Client: The target is thioredoxin from Haloquadratum walsbyi: MTVKLLDFYADWCGPCKTQDPILDELESDYNEVAFEKIDVDSKQDIANQYEVRSLPTVVIENDDGVVDRFIGVTQREDIETAIQQAL

The starting minibinder is: SPFDDYRPLIYEEMFDLKRRYPDGKADVTETADTLTATFTKPDGSVLTYDLTRRRDANGNPLAPDNVVELLRDQ

Predicted structure:
């Protein structure tokens, strides 16, 4: 499975700054996962495609589609479980 | 919860305001019990949206009475 983690954020989103270090640690631990940061102000079409209505939003997807979606600041354990399910 | 149901509506409003006023300034700050969003239009006027977790006297969650839209003249 090809696994992607999509990190939807905006510069004006205070809670997104809390999410950032959690995702940075996961990225260093999961070289096999493609981490993509998506600025919703400059990439509105992608945010609309994934129906992102709140920030931060993390989407985990693989070749079969969206595996899980997390709205709001989400701790490592929950995101890591979804990554492992997607692999 | 009613707070979590209204949270996306405030973010959608901020998205809409950024599209309508690209030179405007957005800011969203959250705590466990509050969300405060402000948007400063290019003319300097400010729209404020506040959301607070609320409970009645019995501890039951309350829906926000309304999303307060305040225009403050300076």
């Amino acid at each position: 499975m090809t696994v992607k983690l999509l990190d939807f954020y905006a510069d004006w989103c205070g809670p997104c700054k809390t999410q950032d270090p959690i995702l940075d640690e996961l990225e260093s631990d999961y070289n096999e996962v493609a981490f993509e940061k998506i600025d919703v102000d400059s990439k509105q079409d992608i945010a609309n495609q994934y129906e992102v209505r709140s920030l931060p939003t993390v989407v985990i997807e693989n070749d079969d589609g969206v595996v899980d979606r997390f709205i709001g600041v989400t701790q490592r354990e929950d995101i890591e479980t979804a990554i492992q399910q997607a692999l | 919860s009613p707070f979590d149901d209204y949270r996306p509506l405030i973010y959608e409003e901020m998205f809409d305001l950024k599209r309508r006023y690209p030179d405007g300034k957005a800011d969203v700050t959250e705590t466990a019990d509050t969300l405060t969003a402000t948007f400063t239009k290019p003319d300097g006027s400010v729209l404020t949206y506040d959301l607070t977790r609320r409970r009645d006297a019995n501890g039951n969650p309350l829906a926000p009475d309304n999303v307060v839209e305040l225009l403050r003249d300076q």

Consultant: All structures and binding changes here are a computational model's predictions, not measurements.

Client: What does R7Y do to the starting design?

Consultant: It is computed to be strongly unfavorable. R7, on the binder's first helix, hydrogen bonds to target S54 and the backbone of L55. With tyrosine, no reliable binding arrangement emerges, perhaps because a rigid ring cannot reproduce arginine's reach. The starting design remains our reference.

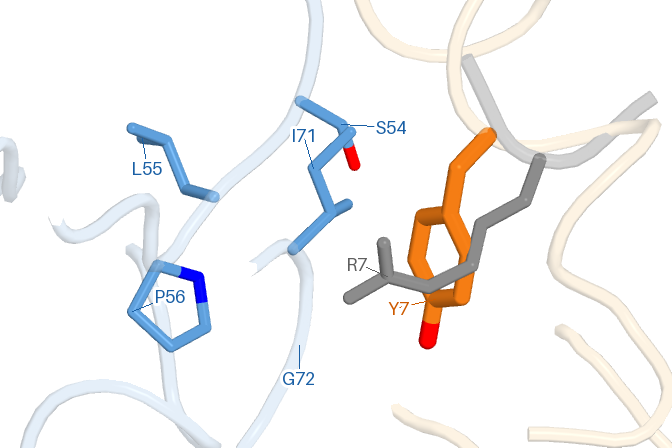
R7Y overlaid on the earlier pose near target S54, L55 and P56, with the old side chain gray, the new one orange and target residues blue. These views use one predicted model apiece and draw its polar contacts as dashes; the text follows the consensus of the predictions, so the two can differ.

Client: How about E12Q, on the same helix?

Consultant: That is computed to be favorable, and becomes the reference. Binder E12 forms a salt bridge with target R53, whereas glutamine hydrogen bonds to that residue's backbone. An exposed charge pair may gain little over contact with water.

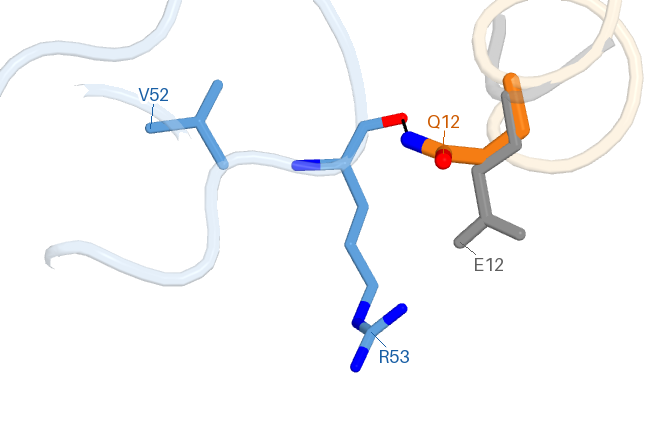
E12Q beside target V52 and R53.

Client: And K18F, farther along?

Consultant: The computed effect is very unfavorable. Binder K18 lies against target W12. Phenylalanine instead meets target V40, D41 and Q44, and binder R7 loses its bond to S54. The ring seems a poor partner for acidic D41.

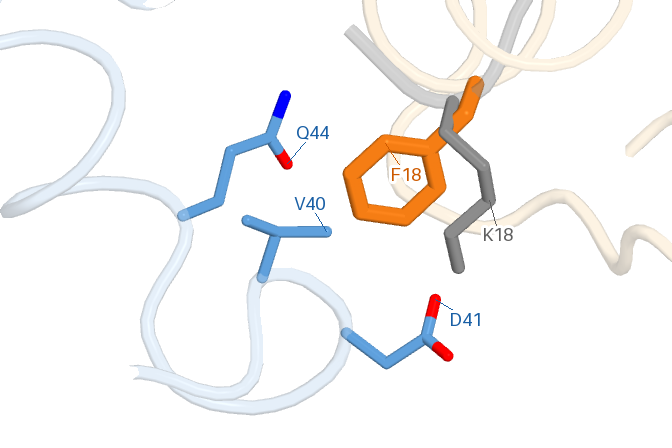
K18F near target V40, D41 and Q44, with the old binder overlaid on the new pose.

Client: What about R19A/E30D?

Consultant: The pair is computed to be highly unfavorable. In the reference, helical R19 touches target Q44, and E30, on the binder's first strand, touches target P15. Both side chains get shorter and the pose becomes uncertain, but their effects cannot be separated.

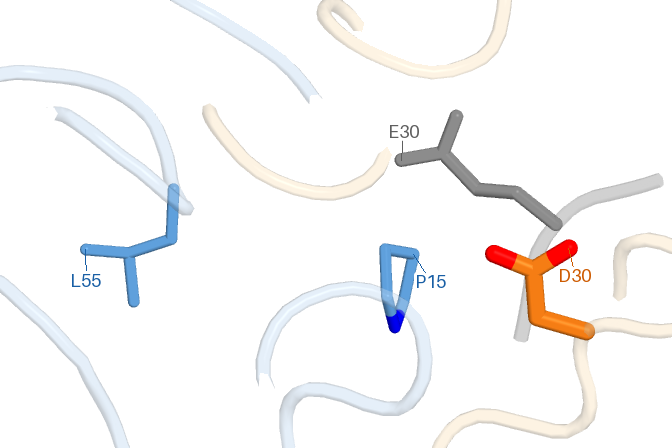
E30D with target P15 and L55.

Client: How does V28I/K41F fare?

Consultant: It is computed to be unfavorable. Like valine, I28 on the first strand rests against target W12 and makes backbone hydrogen bonds with W12 and G14. Binder position 41, on the second strand, has no lasting target contact either way. The contacts don't explain this result.

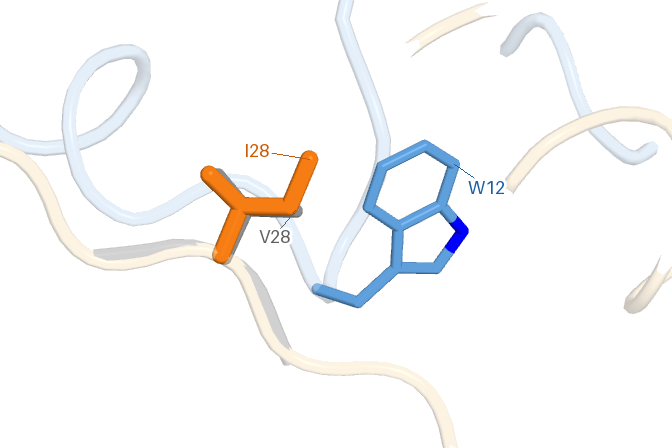
V28I against target W12.

Client: What happens with F15I/A26S/V28N?

Consultant: This variant is computed to be strongly unfavorable, and has no dependable pose. All three original residues touch target W12, and helical F15 also reaches V40, R53 and L55. Shrinking one while making two strand residues polar plausibly spoils the hydrophobic pocket around W12, though no single substitution can be blamed.

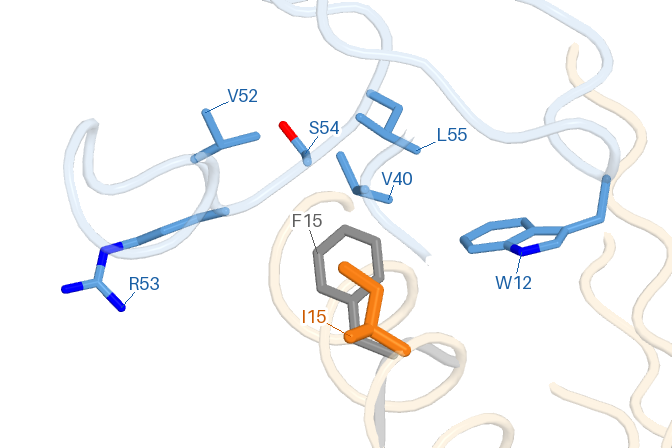
F15I overlaid on the earlier pose among target W12, V40, R53 and L55.

Client: And V28E alone?

Consultant: By computation, it is very unfavorable. Glutamate only grazes target W12, G14 and P15, giving up valine's packing and backbone bonds. Binder R7 and Y11 also lose their hydrogen bonds, despite new packing by R7 and F15. A charge probably suits this nonpolar spot badly.

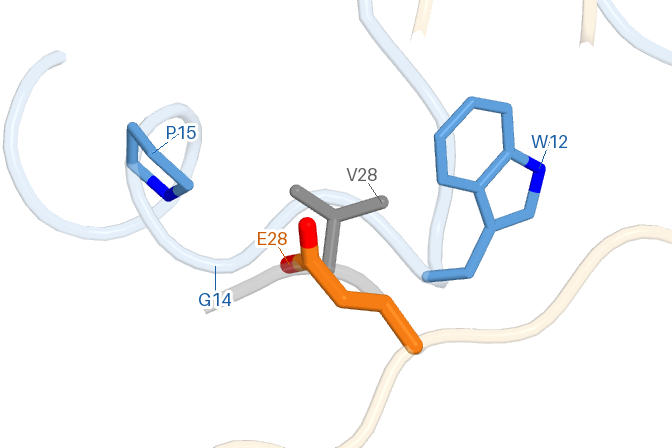
V28E near target W12, G14 and P15.

Client: What does K18R give?

Consultant: A change computed to be favorable, so it joins E12Q in the reference. Arginine keeps lysine's contact with target W12 and adds a salt bridge to D41. Its long chain and broad charged tip appear to serve both neighbors.

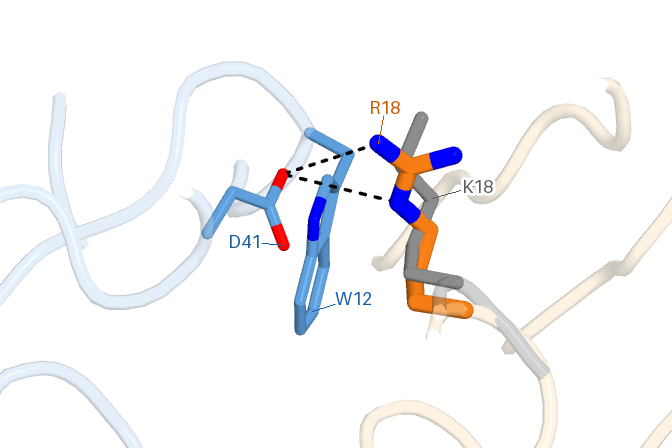
K18R with target W12 and D41.

Client: How about R7N/E30L?

Consultant: Together they are computed to be highly unfavorable, leaving the placement unresolved. In the reference, R7 bonds to the target's L55 backbone and E30 touches P15. Asparagine may be too short for that bond, but leucine's part is unknown.

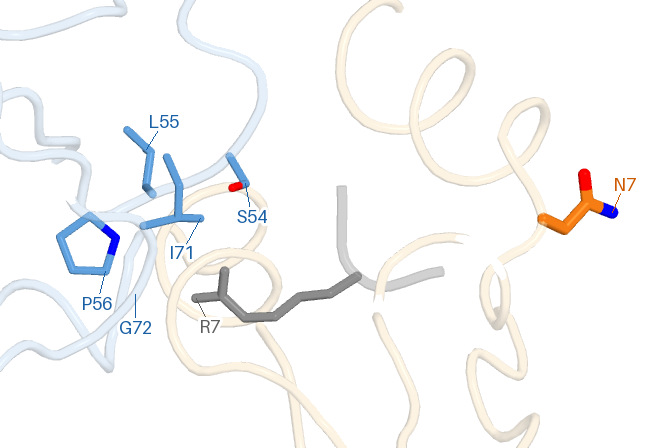
R7N overlaid on the earlier pose near target S54, L55 and P56.

Client: And R19L?

Consultant: It is computed to be unfavorable by a wide margin. Arginine lies against target Q44, which leucine scarcely reaches. A long polar side chain may suit this spot, although one weakened contact hardly explains so large an effect.

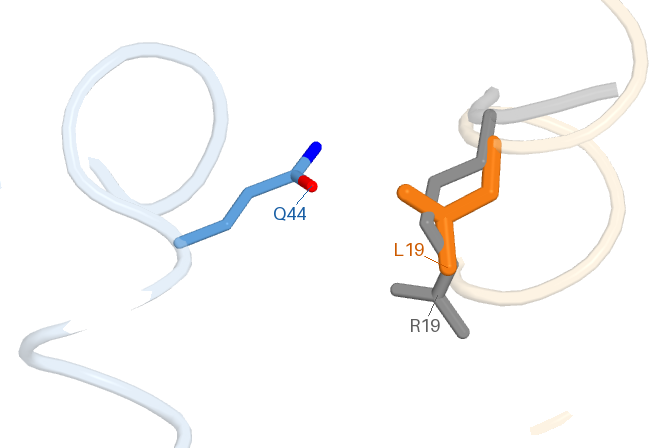
R19L near target Q44.

Client: What comes of Y11F/R18N?

Consultant: The computed outcome is strongly unfavorable, and the binder sits differently. Helical Y11 touches target W12, S54 and L55 and hydrogen bonds to the L55 backbone, while F11 here touches only W12 and V40. Binder N18 retains W12 but lacks the D41 salt bridge.

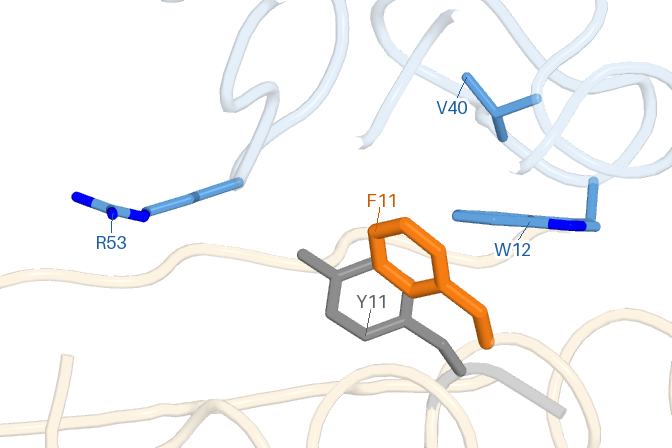
Y11F near target W12, V40 and R53, with the old binder overlaid on the new pose.

Client: What about R18N by itself?

Consultant: That is also computed to be very unfavorable, so it could account for the pair's result. Asparagine trades arginine's W12 packing and salt bridge for a hydrogen bond to target D41. Binder R7 also loses its bond to L55, and Q12 its packing against R53. Length and positive charge both seem valuable at 18.

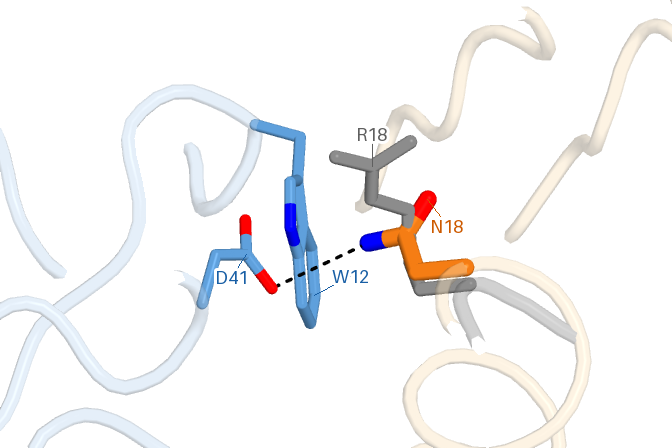
R18N with target W12 and D41.

Client: And F3Y/Y11F?

Consultant: This combination is computed to be favorable and becomes the reference. F11 keeps tyrosine's packing against target W12, S54 and L55 without the hydrogen bond, so the hydroxyl appears dispensable. Binder position 3, early in the helix, has no persistent target contact before or after, and Q12 stops packing against R53. The contacts don't show where the gain arises.

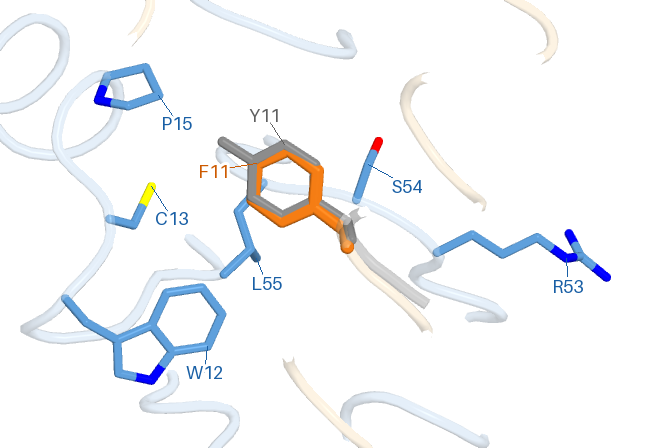
Y11F among target W12, S54 and L55.

Client: How does P8A/Q12M/N66L do?

Consultant: It is computed to be favorable, and all three carry forward. Methionine packs against target R53 in place of glutamine's backbone bond, while A8 only brushes R53, which proline rested against. Binder position 66, on the fourth strand, makes no stable target contact in either form. Binder F15 gains contact with R53, and R7 loses its bond to S54. Nonpolar packing along R53 may help, as may removing a helical proline, but neither is isolated.

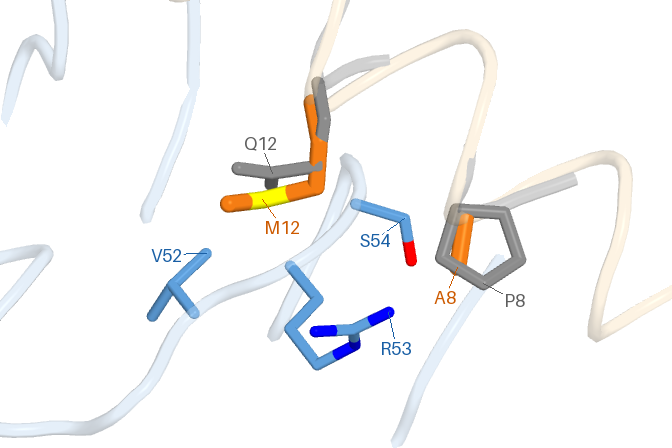
P8A and Q12M beside target V52, R53 and S54.

Client: What does V28F do?

Consultant: It is computed to be strongly unfavorable. Valine's packing on target W12 and backbone bonds to W12 and G14 give way to an uncertain pose. The ring is probably too bulky where the backbones approach so closely.

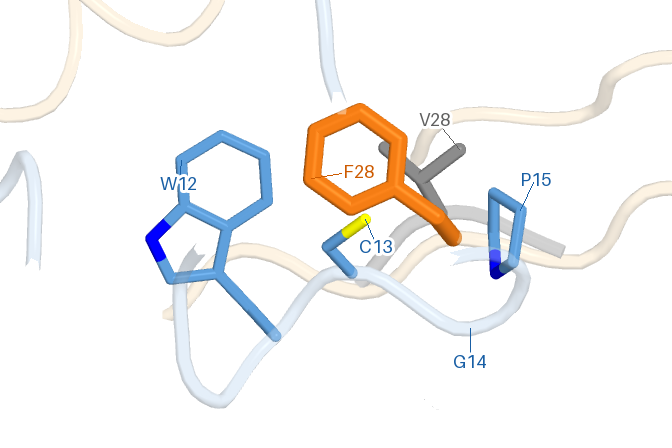
V28F overlaid on the earlier pose near target W12, C13, G14 and P15.

Client: And F15Y?

Consultant: The substitution is computed to be unfavorable. Tyrosine keeps the contacts with target W12, V40, R53 and L55 and adds a hydrogen bond to the R53 backbone, while binder R7 regains its bond to S54. Burying the hydroxyl may cost more than these bonds repay.

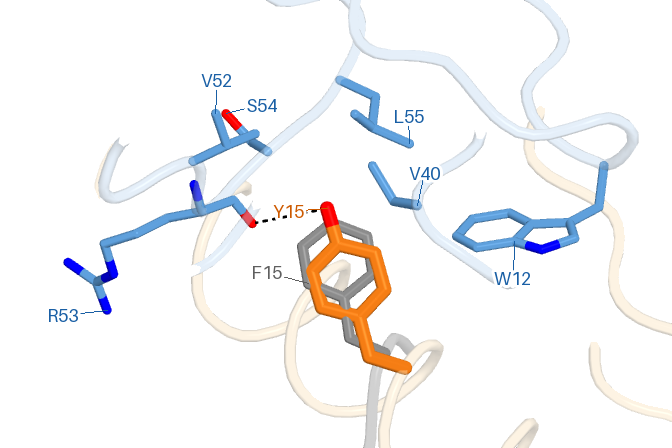
F15Y among target W12, V40, R53 and L55.

Client: What about R18Y?

Consultant: Its computed effect is highly unfavorable, with no trustworthy pose. Arginine both lies against target W12 and pairs with D41. Tyrosine, like phenylalanine and asparagine, lacks the positive charge this position seems to need.

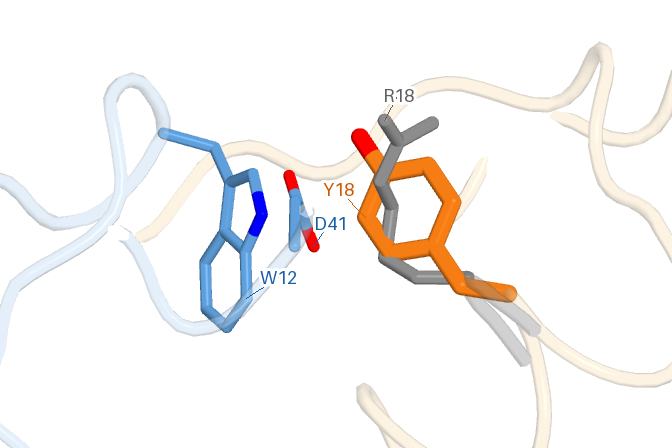
R18Y overlaid on the earlier pose near target W12 and D41.

Client: Which design is best overall?

Consultant: The one carrying F3Y/P8A/Y11F/E12M/K18R/N66L, which is computed to be far more favorable than the start and has a confidently predicted interface. Its sequence is: SPYDDYRALIFMEMFDLRRRYPDGKADVTETADTLTATFTKPDGSVLTYDLTRRRDANGNPLAPDLVVELLRDQ

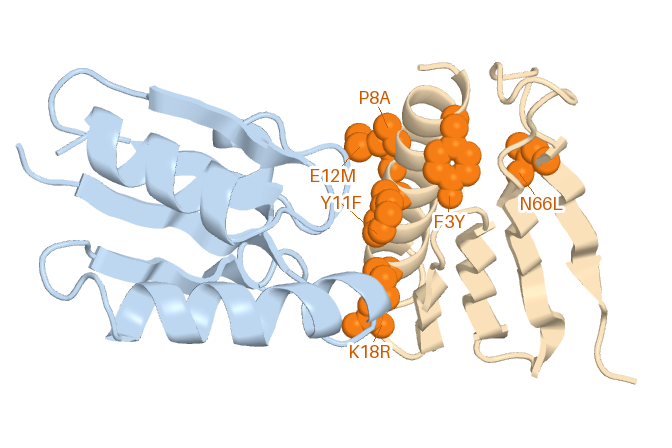
The final complex, with the target pale blue, the binder pale orange and side chains that differ from the start as orange spheres.

Client: So what does this target want from a binder?

Consultant: The predictions favor a hydrophobic pocket around target W12, built from binder F11, M14 and F15 on the helix and A26 and V28 on the strand. Position 11 accepts either tyrosine or phenylalanine, while 15 prefers phenylalanine. Compact valine suits 28, whose backbone bonds to target W12 and G14.

Around that core, they favor arginine at 18 to span target W12 and D41, arginine at 7 to reach the L55 backbone, and an uncharged residue such as methionine at 12 beside R53. Binder R19 is worth keeping, although it has no steady contact in the final model. E30 touches target P15 but is never varied alone.

They argue against bulk or charge at 28, neutral residues at 18, tyrosine at 7 and leucine at 19. An extra hydrogen bond, as F15Y shows, need not improve predicted binding.